# Tuning an antibody Fv against an AsnC/Lrp ligand-binding domain

The surface this binder covers spans helices, strands and connecting loops, with charged and hydrophobic side chains interspersed. It belongs to a transcription regulator AsnC/Lrp ligand binding domain-containing protein from Bacillales.

Target sequence: MYNLQAMDESGTIEGYTVKINRAKAGYKLLAFVLVVIDRTEQIPAFRAFVSDCAEVLECHHLAGEYDYLLKVLVEDTGELEKFLSHTLKSVPGVIRSNTMISLSSLKEKWNR

Starting Fv: VH: DVQLVESGGGLVQPGGSRKLSCAASGFTVIWSRVHWVRQAPEKGLEWVAYIKGAEDMKYYADTVKGRFTISRDNPKNTLFLQMTSLRSEDTAMYYCARDGKIFFSTNKFLDVWGAGTTVTVSS VL: DIQLTQSPASLAVSLGQRVTISCRASESLFMFNENMLQWYQQKPGQPPKLLIYAASKLASGVPARFSGSGSGTDFSLNIHPVEEDDIAMYFCQQDFSRPPTFGGGTKLEIK

This is the structural model for those sequences.
């Protein structure tokens, strides 16, 4: 049994496969980051960032409280912290973010 | 178009130093994970180092740790590999390469490679 | 470090034949509902080029005669039918854990 409290501080606990994510090197983290962009004129810079940023695998434009959902893959919790604290904050117009860490993928629609 | 161009290779004596450059175009190196990968004559590919993130997070293969330093000049959109204390085992073609990504996948892969630059360590 | 063992180290086949190249990982590469295993082709004098990602998914622009299979620790690259243009080295690669590692490579020649 593992203590999930430290990981939960970064977002919503999603899964039950923490043992699978114990691969020795890296303990890769998959995170979903909701983002609010301040002004419309800042969207082109944000889209360029998303296009180039290696940590960002997907970006979805949302309707609702947040403007974008990012699917982010990092090698460990330290890299996630640096992504949230420096990389994302350096993008002009990002005024708010909310992060949820995926602990596992329980169901996906496409056939494996 | 996305392109990576290496330079700075050549002949060097054991114990010597050499700095390789990788000029990037069509993308911004500050956001990307960019690697050095080498291939000794008649051998396979060996990962050497990568740098990523705005914080310049750097990682090295054990075989080069303490001797090689990866760095970036973000205004020039250029990656470097500073090599010191060179050994004959460091003789190889050195490639720089960038991560690609695919929608609906968690896989990363080396999607853009330069043509490489050769370092020969010989007396 | 995850070790990738490729076999065979080299092979020569006739045009039109089927080739199977295997890659065995020292531990499972399965995470997030995917296998984190790639295949690259390296033609003489050229840098490597991606063929297959996620063990079985064909990269853009790669002919359908290439295919990948396997899961966990055992993976295969298949080429059928083999063409002259397929003379190359083939490498598997994992990005399941740091550091990323490559298999030793397989040299394909045409008889």
């Amino acid at each position: 049994m593992y203590n999930l409290q430290a990981m939960d501080e970064s977002g919503t606990i999603e899964g039950y496969t923490v043992k699978i994510n114990r691969a020795k090197a890296g303990y890769k983290l998959l995170a979903f980051v909701l983002v609010v962009i301040d002004r419309t004129e800042q969207i082109p810079a944000f889209r360029a960032f998303v296009s180039d940023c290696a940590e960002v695998l997907e970006c979805h434009h949302l309707a609702g409280e947040y403007d974008y959902l990012l699917k982010v893959l990092v090698e460990d919790t330290g890299e996630l912290e640096k992504f949230l604290s420096h990389t994302l904050k350096s993008v002009p117009g990002v005024i708010r973010s909310n992060t949820m860490i995926s602990l596992s993928s329980l169901k996906e629609k496409w056939n494996r | 178009d996305v392109q990576l161009v290496e330079s700075g290779g050549g002949l060097v004596q054991p114990g010597g130093s050499r700095k390789l450059s990788c000029a990037a175009s069509g993308f911004t190196v500050i956001w990307s994970r960019v690697h050095w990968v080498r291939q000794a004559p008649e051998k396979g590919l060996e990962w050497v180092a990568y740098i990523k993130g705005a914080e310049d997070m750097k990682y090295y293969a054990d075989t080069v740790k303490g001797r090689f330093t990866i760095s970036r000049d973000n205004p020039k959109n250029t990656l470097f590999l500073q090599m010191t204390s060179l050994r004959s085992e460091d003789t190889a073609m050195y490639y720089c390469a960038r991560d690609g990504k695919i929608f609906f996948s968690t896989n990363k892969f080396l999607d853009v490679w330069g043509a490489g630059t050769t370092v020969t360590v010989s007396s | 470090d995850i070790q990738l063992t490729q076999s065979p180290a080299s092979l020569a086949v006739s045009l039109g034949q089927r080739v199977t190249i295997s890659c065995r990982a020292s531990e499972s590469l399965f995470m997030f509902n995917e296998n984190m295993l790639q295949w690259y082709q390296q033609k003489p004098g050229q840098p490597p080029k991606l063929l297959i990602y996620a063990a079985s998914k064909l990269a853009s622009g790669v002919p359908a005669r290439f295919s990948g299979s396997g899961s966990g620790t055992d993976f295969s690259l298949n080429i059928h039918p083999v063409e002259e243009d397929d003379i190359a080295m083939y490498f598997c690669q994992q990005d399941f854990s740091r550091p990323p590692t490559f298999g030793g490579g397989t040299k394909l020649e045409i008889k």

All structures and binding outcomes here come from computer prediction, and none is measured. Residues are numbered sequentially along each chain, not by an antibody scheme, and binder residues are marked VH or VL. Each variant is built on and compared with the template, the best design so far. The first template is the starting Fv, which has no reliable placement on the target.

## VL R98→L

This mutation replaces a positive CDR-L3 side chain, whose partners are unknown, with a hydrophobic one. Looking at VL R98→L, the predicted binding verdict is unfavorable, and the template stays. The variant has no reliable placement either, so contacts cannot explain the drop.

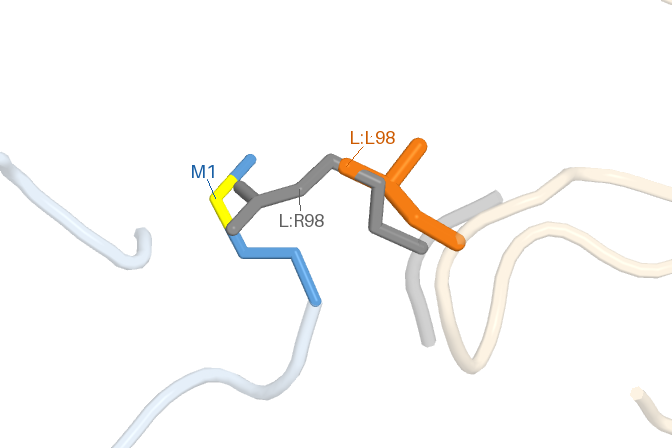
VL R98→L, with the old side chain in gray, the new one in orange and target M1 in blue. Each close-up shows one of several predicted models, with close polar atoms joined by dashes; the description keeps to bonds found in a majority of the models.

## VH S32→A and VH R33→T

Two neighboring CDR-H1 residues shrink, neither with known contacts. If the binder undergoes both mutations, its complex with the target is predicted to form more readily, so this variant becomes the template.

The Fv now has a defined position, with VH A32 grazing target D52 and VH T33 close to target A54 and E55. Removing the long arginine may let the loop approach, although the two effects cannot be separated.

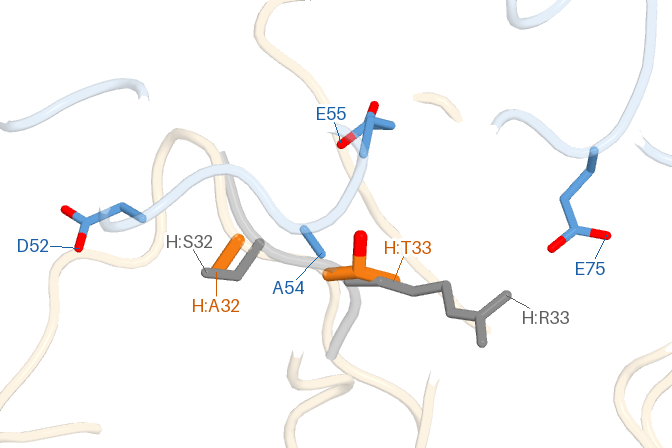
VH S32→A and R33→T with target D52, A54, E55 and E75.

## VH S105→D and VL R98→N

VH S105 in CDR-H3 brushes target L57, while VL R98 forms salt bridges with target D76 and E79. Should these mutations be adopted, the target is expected to be held much more weakly. The template stays.

The variant cannot be placed with confidence. Removing a positive charge from an acidic patch is a plausible cause, as is putting aspartate beside a leucine.

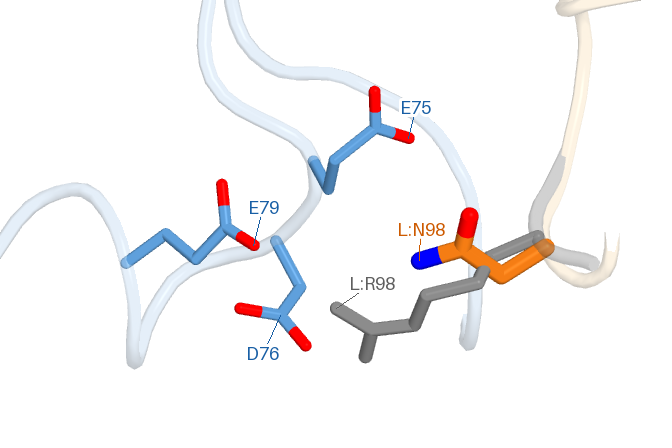
VL R98→N with target E75, D76 and E79.

## VL E27→R

This reverses the charge of a CDR-L1 residue that makes only glancing contact with target Y27. Computed for VL E27→R: much weaker binding to the target, so the mutation is dropped.

The complex loses its defined arrangement, which so faint a contact does not explain. Repulsion from nearby target K28 is one possibility.

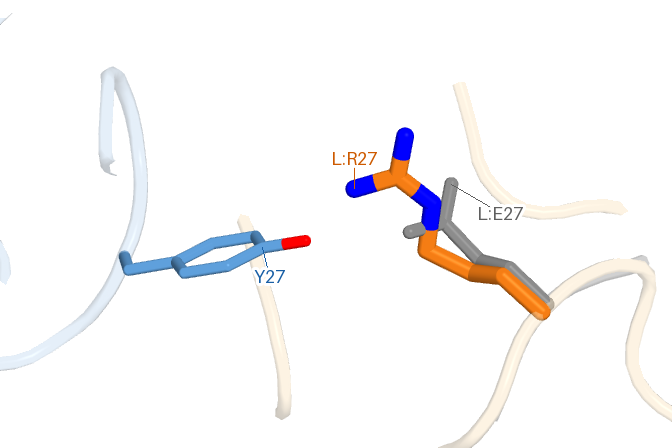
VL E27→R with target Y27.

## VH D99→L

VH D99 in CDR-H3 sits at the edge of contact with target A54. Predicted binding by the leucine variant far surpasses that of the template, which it replaces.

VH L99 packs against target A54. Elsewhere, VH K52 gains a salt bridge to target E55, VH E55 meets target K82, and VH Y59 hydrogen bonds to target E79. Leucine probably suits alanine's methyl group better than a carboxylate, which is costly to bury, and may let CDR-H2 settle too.

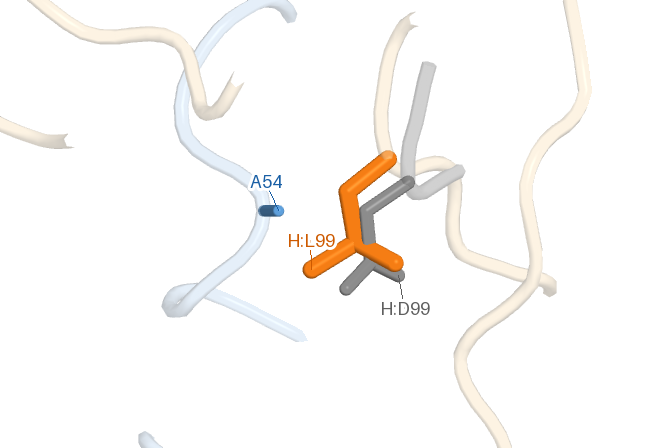
VH D99→L with target A54.

## VH K108→S

VH K108 in CDR-H3 lies against target L73 and hydrogen bonds to its backbone. Looking at the serine variant, the computed verdict on binding is unfavorable, and lysine stays.

VH S108 makes no lasting target contact, and VH T106 leaves target L57, although VL M31 gains contact with target Y27. Serine is probably too short to reach this hydrophobic patch.

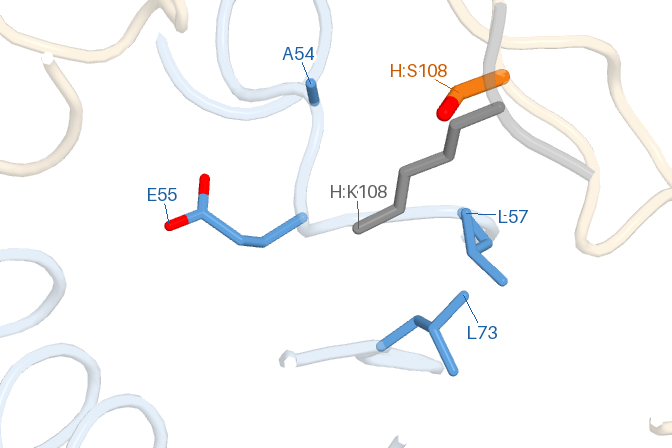
VH K108→S with target A54, E55, L57 and L73.

## VH K52→R and VL F32→E

VH K52 in CDR-H2 packs and forms salt bridges with target E55 and E79. VL F32 in CDR-L1 rests on target K28, L30 and L73. With both mutations, the complex is predicted to form far less readily, and neither is kept.

No dependable binding arrangement remains. Arginine preserves the charge, so glutamate facing two leucines is the likelier cause, though the bulkier arginine could also fit poorly.

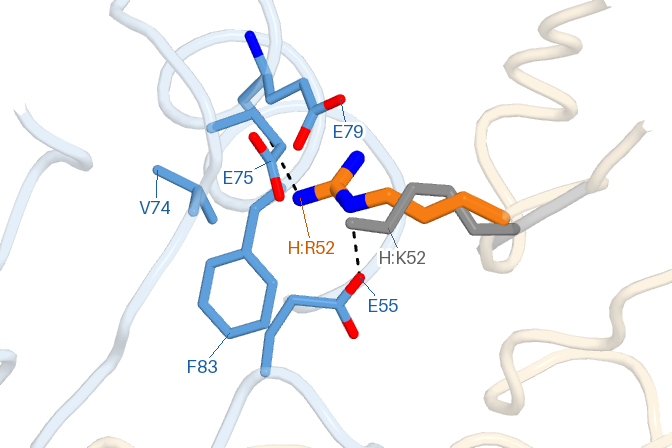
VH K52→R with target E55, V74, E75, E79 and F83.

## VH F27→H and VL S97→K

Both positions are peripheral: VH F27 in CDR-H1 skims target D52, and VL S97 in CDR-L3 skims target G26. Should this pair be adopted, the target is expected to be held about equally tightly, so the template stays.

VH H27 remains near target D52, and VL K97 brushes target Y27. Contacts lapse between VH T28 and target D52, VH F104 and target W110, and VL M31 and target K28. Both mutated positions seem tolerant, probably because they engage so little surface.

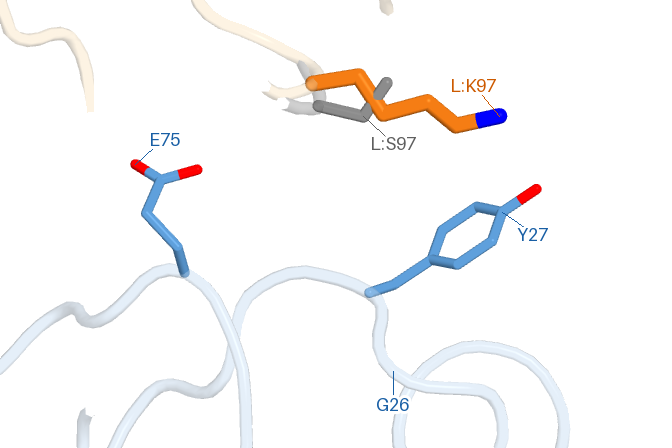
VL S97→K with target G26, Y27 and E75.

## VH S105→V and VL R98→H

VH S105 lightly touches target L57 and W110, and VL R98 still pairs with target D76 and E79. Computed for this combination: much weaker binding. The template is unchanged.

The Fv again has no trustworthy placement. Histidine is shorter than arginine and mostly uncharged, so it probably cannot sustain the salt bridges. Every replacement of VL R98 has fared worse, though two also changed VH S105, which may share the blame.

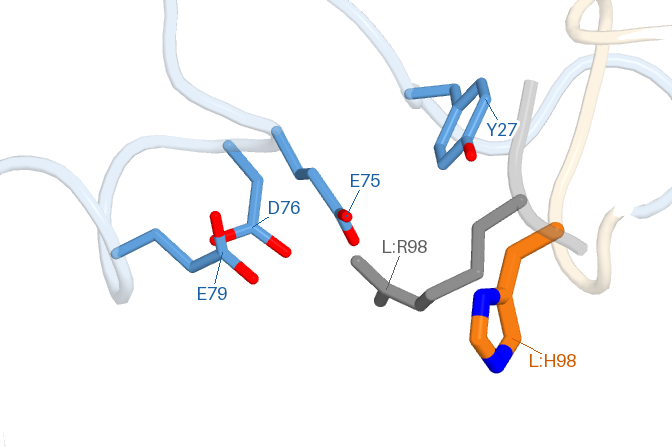
VL R98→H with target Y27, E75, D76 and E79.

## VH K52→Y and VH F103→L

VH K52 bridges target E55 and E79, while VH F103 in CDR-H3 just reaches target L57. Modelled binding by this variant trails that of the template, so it is set aside.

VH Y52 packs against target E55 but forms no salt bridges. VH L103 has no stable partner, and VH E55 loses target K82. The missing positive charge between two glutamates is a likely cost, though the leucine may contribute.

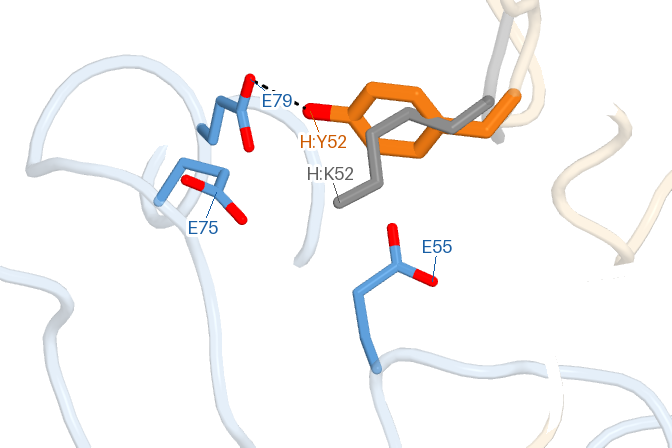
VH K52→Y with target E55, E75 and E79.

## VH G53→F and VH F104→G

One loop gains a ring as another loses one. VH G53 in CDR-H2 scarcely meets target T87, and VH F104 in CDR-H3 leans on target W110. For this pair, the predicted binding verdict is favorable, and both enter the template.

VH F53 nestles among target E55, K82, F83 and T87, and the VH G104 backbone hydrogen bonds to target E58. VH A54 and D56 engage target K82, the latter by a salt bridge, and VH F103 reaches target H60. Some earlier CDR-H2 contacts with target E55, K82 and T87 disappear. The ring plausibly fills empty space while glycine lets CDR-H3 bend, and either could drive the gain.

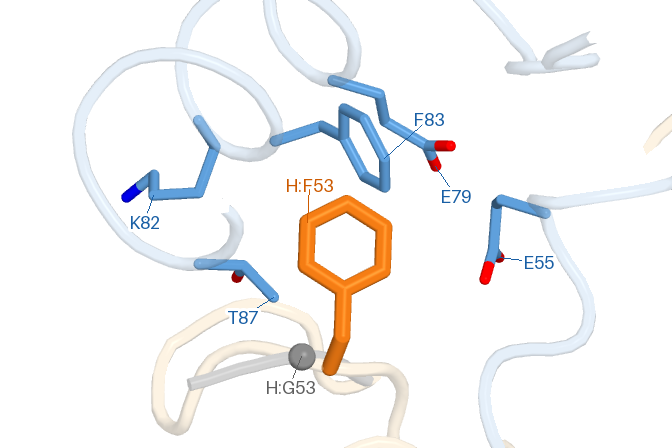
VH G53→F with target E55, E79, K82, F83 and T87.

## VH K108→I and VL F96→W

VH K108 now contacts target A54, L57 and L73, retaining its backbone hydrogen bond to the last. VL F96 in CDR-L3 rests against target Y27. If the binder undergoes both mutations, the complex should form about as readily in the model. The template stays.

VH I108 keeps target A54 and L57, and VL W96 extends from target Y27 to K24. CDR-H2 gains contacts, but VH W31 loses target C53 and VH L99 loses target A54. Gains and losses may cancel, and the lysine's charge appears dispensable.

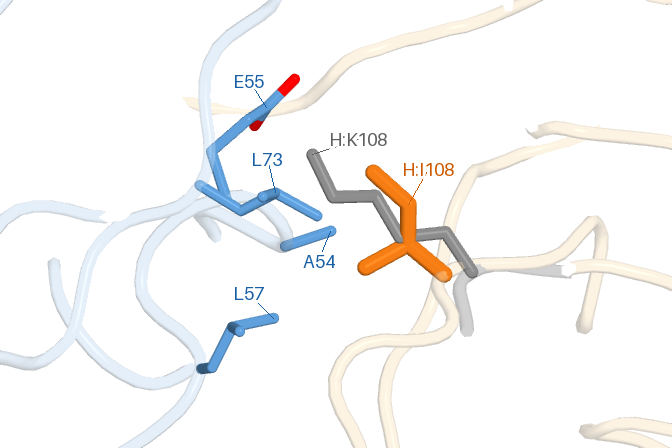
VH K108→I with target A54, E55, L57 and L73.

## VH D56→K and VH K101→Y

VH D56 in CDR-H2 forms a salt bridge with target K82. VH K101 in CDR-H3 hydrogen bonds to the backbone of target V50, C53 and V56 and packs against target A54, V56 and L57. With these mutations, the target is predicted to be held far more weakly, and neither is carried forward.

VH K56 hardly reaches target K82, now a like charge. VH Y101 retains packing on target A54 and L57 but none of the hydrogen bonds, and VH G104 loses target E58. VL D95 pairs with target K28 but also approaches acidic target E75. Either mutation could account for the decline.

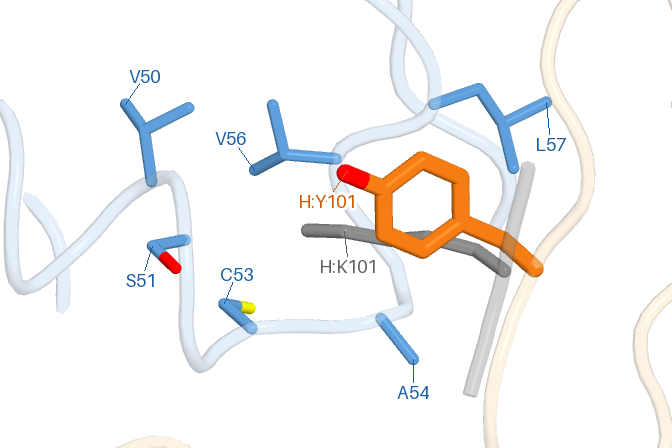
VH K101→Y with target V50, S51, C53, A54, V56 and L57.

## VH A32→S and VH F53→Y

Each mutation adds a hydroxyl. VH A32 grazes target D52, and VH F53 sits among target E55, K82, F83 and T87. Computed for the pair: weaker binding, so the template stays.

VH S32 hydrogen bonds to the backbone of target D52, VH Y53 keeps its packing and bonds to the backbone of target E79, and VH W31 bonds to target S90. However, VH W31 loses target C53, VH A54 loses target K82, and VH G104 loses target E58. The added bonds may not repay the cost of burying hydroxyls and shifting the loops.

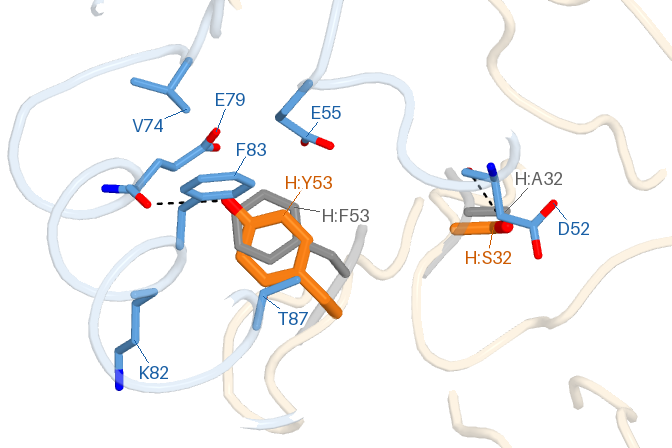
VH A32→S and F53→Y with target D52, E55, V74, E79, K82, F83 and T87.

## VH L99→M and VH K101→Y

VH L99 covers target A54, and VH K101 bonds to the backbone of target V50, C53 and V56. Predicted binding by this variant falls far behind that of the template, which is retained.

VH M99 preserves the alanine contact. VH Y101 bonds to the backbone of target S51 instead of the lysine's partners, and VH G104 again loses target E58. Tyrosine is common to both large declines involving this position, though never tried alone. Lysine's ammonium group can probably satisfy several carbonyls at the end of the target helix, as one hydroxyl cannot.

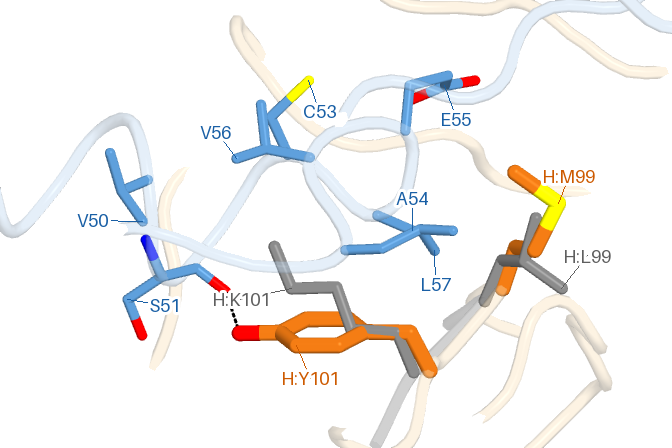
VH L99→M and K101→Y with target V50, S51, C53, A54, E55, V56 and L57.

## VH K108→L and VL F32→Y

VH K108 contacts target A54, L57 and L73, and VL F32 contacts target K28, L30 and L73. Looking at these mutations, the predicted binding verdict is favorable, and the variant becomes the template.

VH L108 packs against target A54 and L57. VL Y32 stays on target L30 and L73 and hydrogen bonds to the backbone of target K28 and L30. VH K52 regains packing with target E55, while VH F53 adds target V74 and a backbone hydrogen bond to target T87. Leucine may fit the hydrophobic patch better, or the hydroxyl may secure CDR-L1; this variant cannot distinguish them.

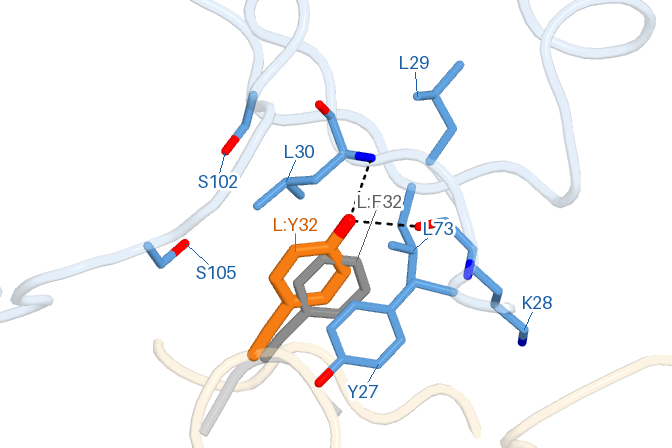
VL F32→Y with target Y27, K28, L29, L30, L73, S102 and S105.

## VL M31→Q and VL Y32→F

In CDR-L1, VL M31 lies along target Y27 and K28, and VL Y32 bonds to the backbone of target K28 and L30. After both mutations, the complex is predicted to form about as readily, so the template stays.

VL Q31 keeps the packing and bonds to the backbone of target K28. VL F32 rests on target K28, L30 and L73, and VH L108 reaches target L73. Glutamine may compensate for the missing hydroxyl, or that hydroxyl may matter little.

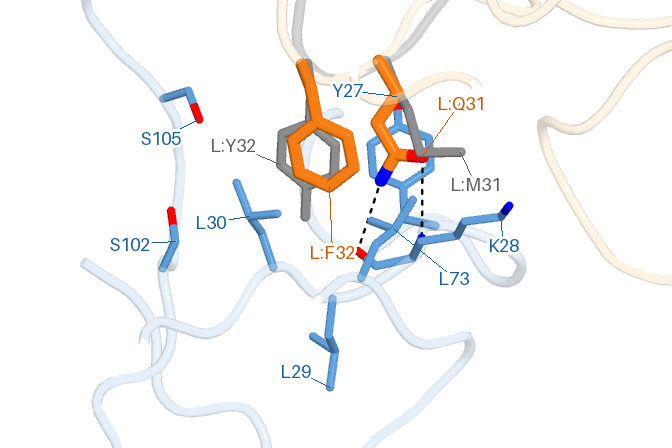
VL M31→Q and Y32→F with target Y27, K28, L29, L30, L73, S102 and S105.

## The resulting design

The best design carries VH S32→A, R33→T, G53→F, D99→L, F104→G and K108→L, plus VL F32→Y. Its interface is modelled with confidence, and its predicted binding is far better than that of the starting Fv.

Final Fv: VH: DVQLVESGGGLVQPGGSRKLSCAASGFTVIWATVHWVRQAPEKGLEWVAYIKFAEDMKYYADTVKGRFTISRDNPKNTLFLQMTSLRSEDTAMYYCARLGKIFGSTNLFLDVWGAGTTVTVSS VL: DIQLTQSPASLAVSLGQRVTISCRASESLFMYNENMLQWYQQKPGQPPKLLIYAASKLASGVPARFSGSGSGTDFSLNIHPVEEDDIAMYFCQQDFSRPPTFGGGTKLEIK

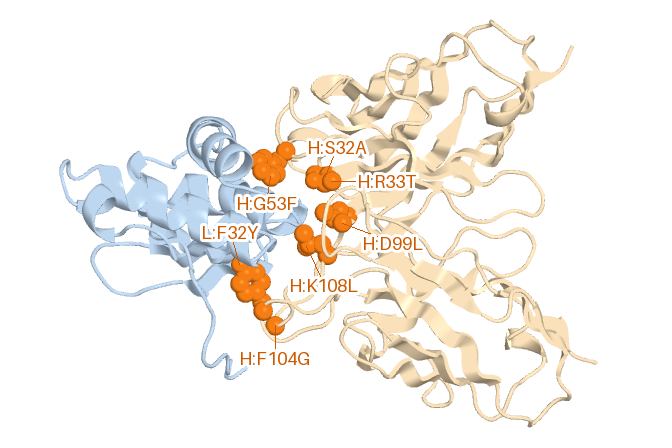
The whole final complex, with the target in pale blue, the binder in pale orange and side chains that differ from the start as orange spheres.

## What the predictions favor for this target

The predictions favor hydrophobic side chains over target A54 and L57, with leucine at VH 99 and VH 108. They favor aromatic rings at two other sites: phenylalanine at VH 53 against target F83 and T87, and tyrosine or phenylalanine at VL 32 against target L30 and L73.

Around this packing, they favor lysine at VH 101 for the backbone of target V50, C53 and V56, lysine at VH 52 for target E55 and E79, arginine at VL 98 for the acidic patch around target E79, and aspartate at VH 56 for target K82. Small residues at VH 32, VH 33 and VH 104 accompany predicted gains. Most of these preferences are inferred from paired mutations.

The predictions argue against acidic residues facing hydrophobic patches, serine at VH 108, arginine at VL 27, and giving up the charged anchors. Extra hydrogen bonds do not guarantee better predicted binding, particularly when established contacts are lost along the way.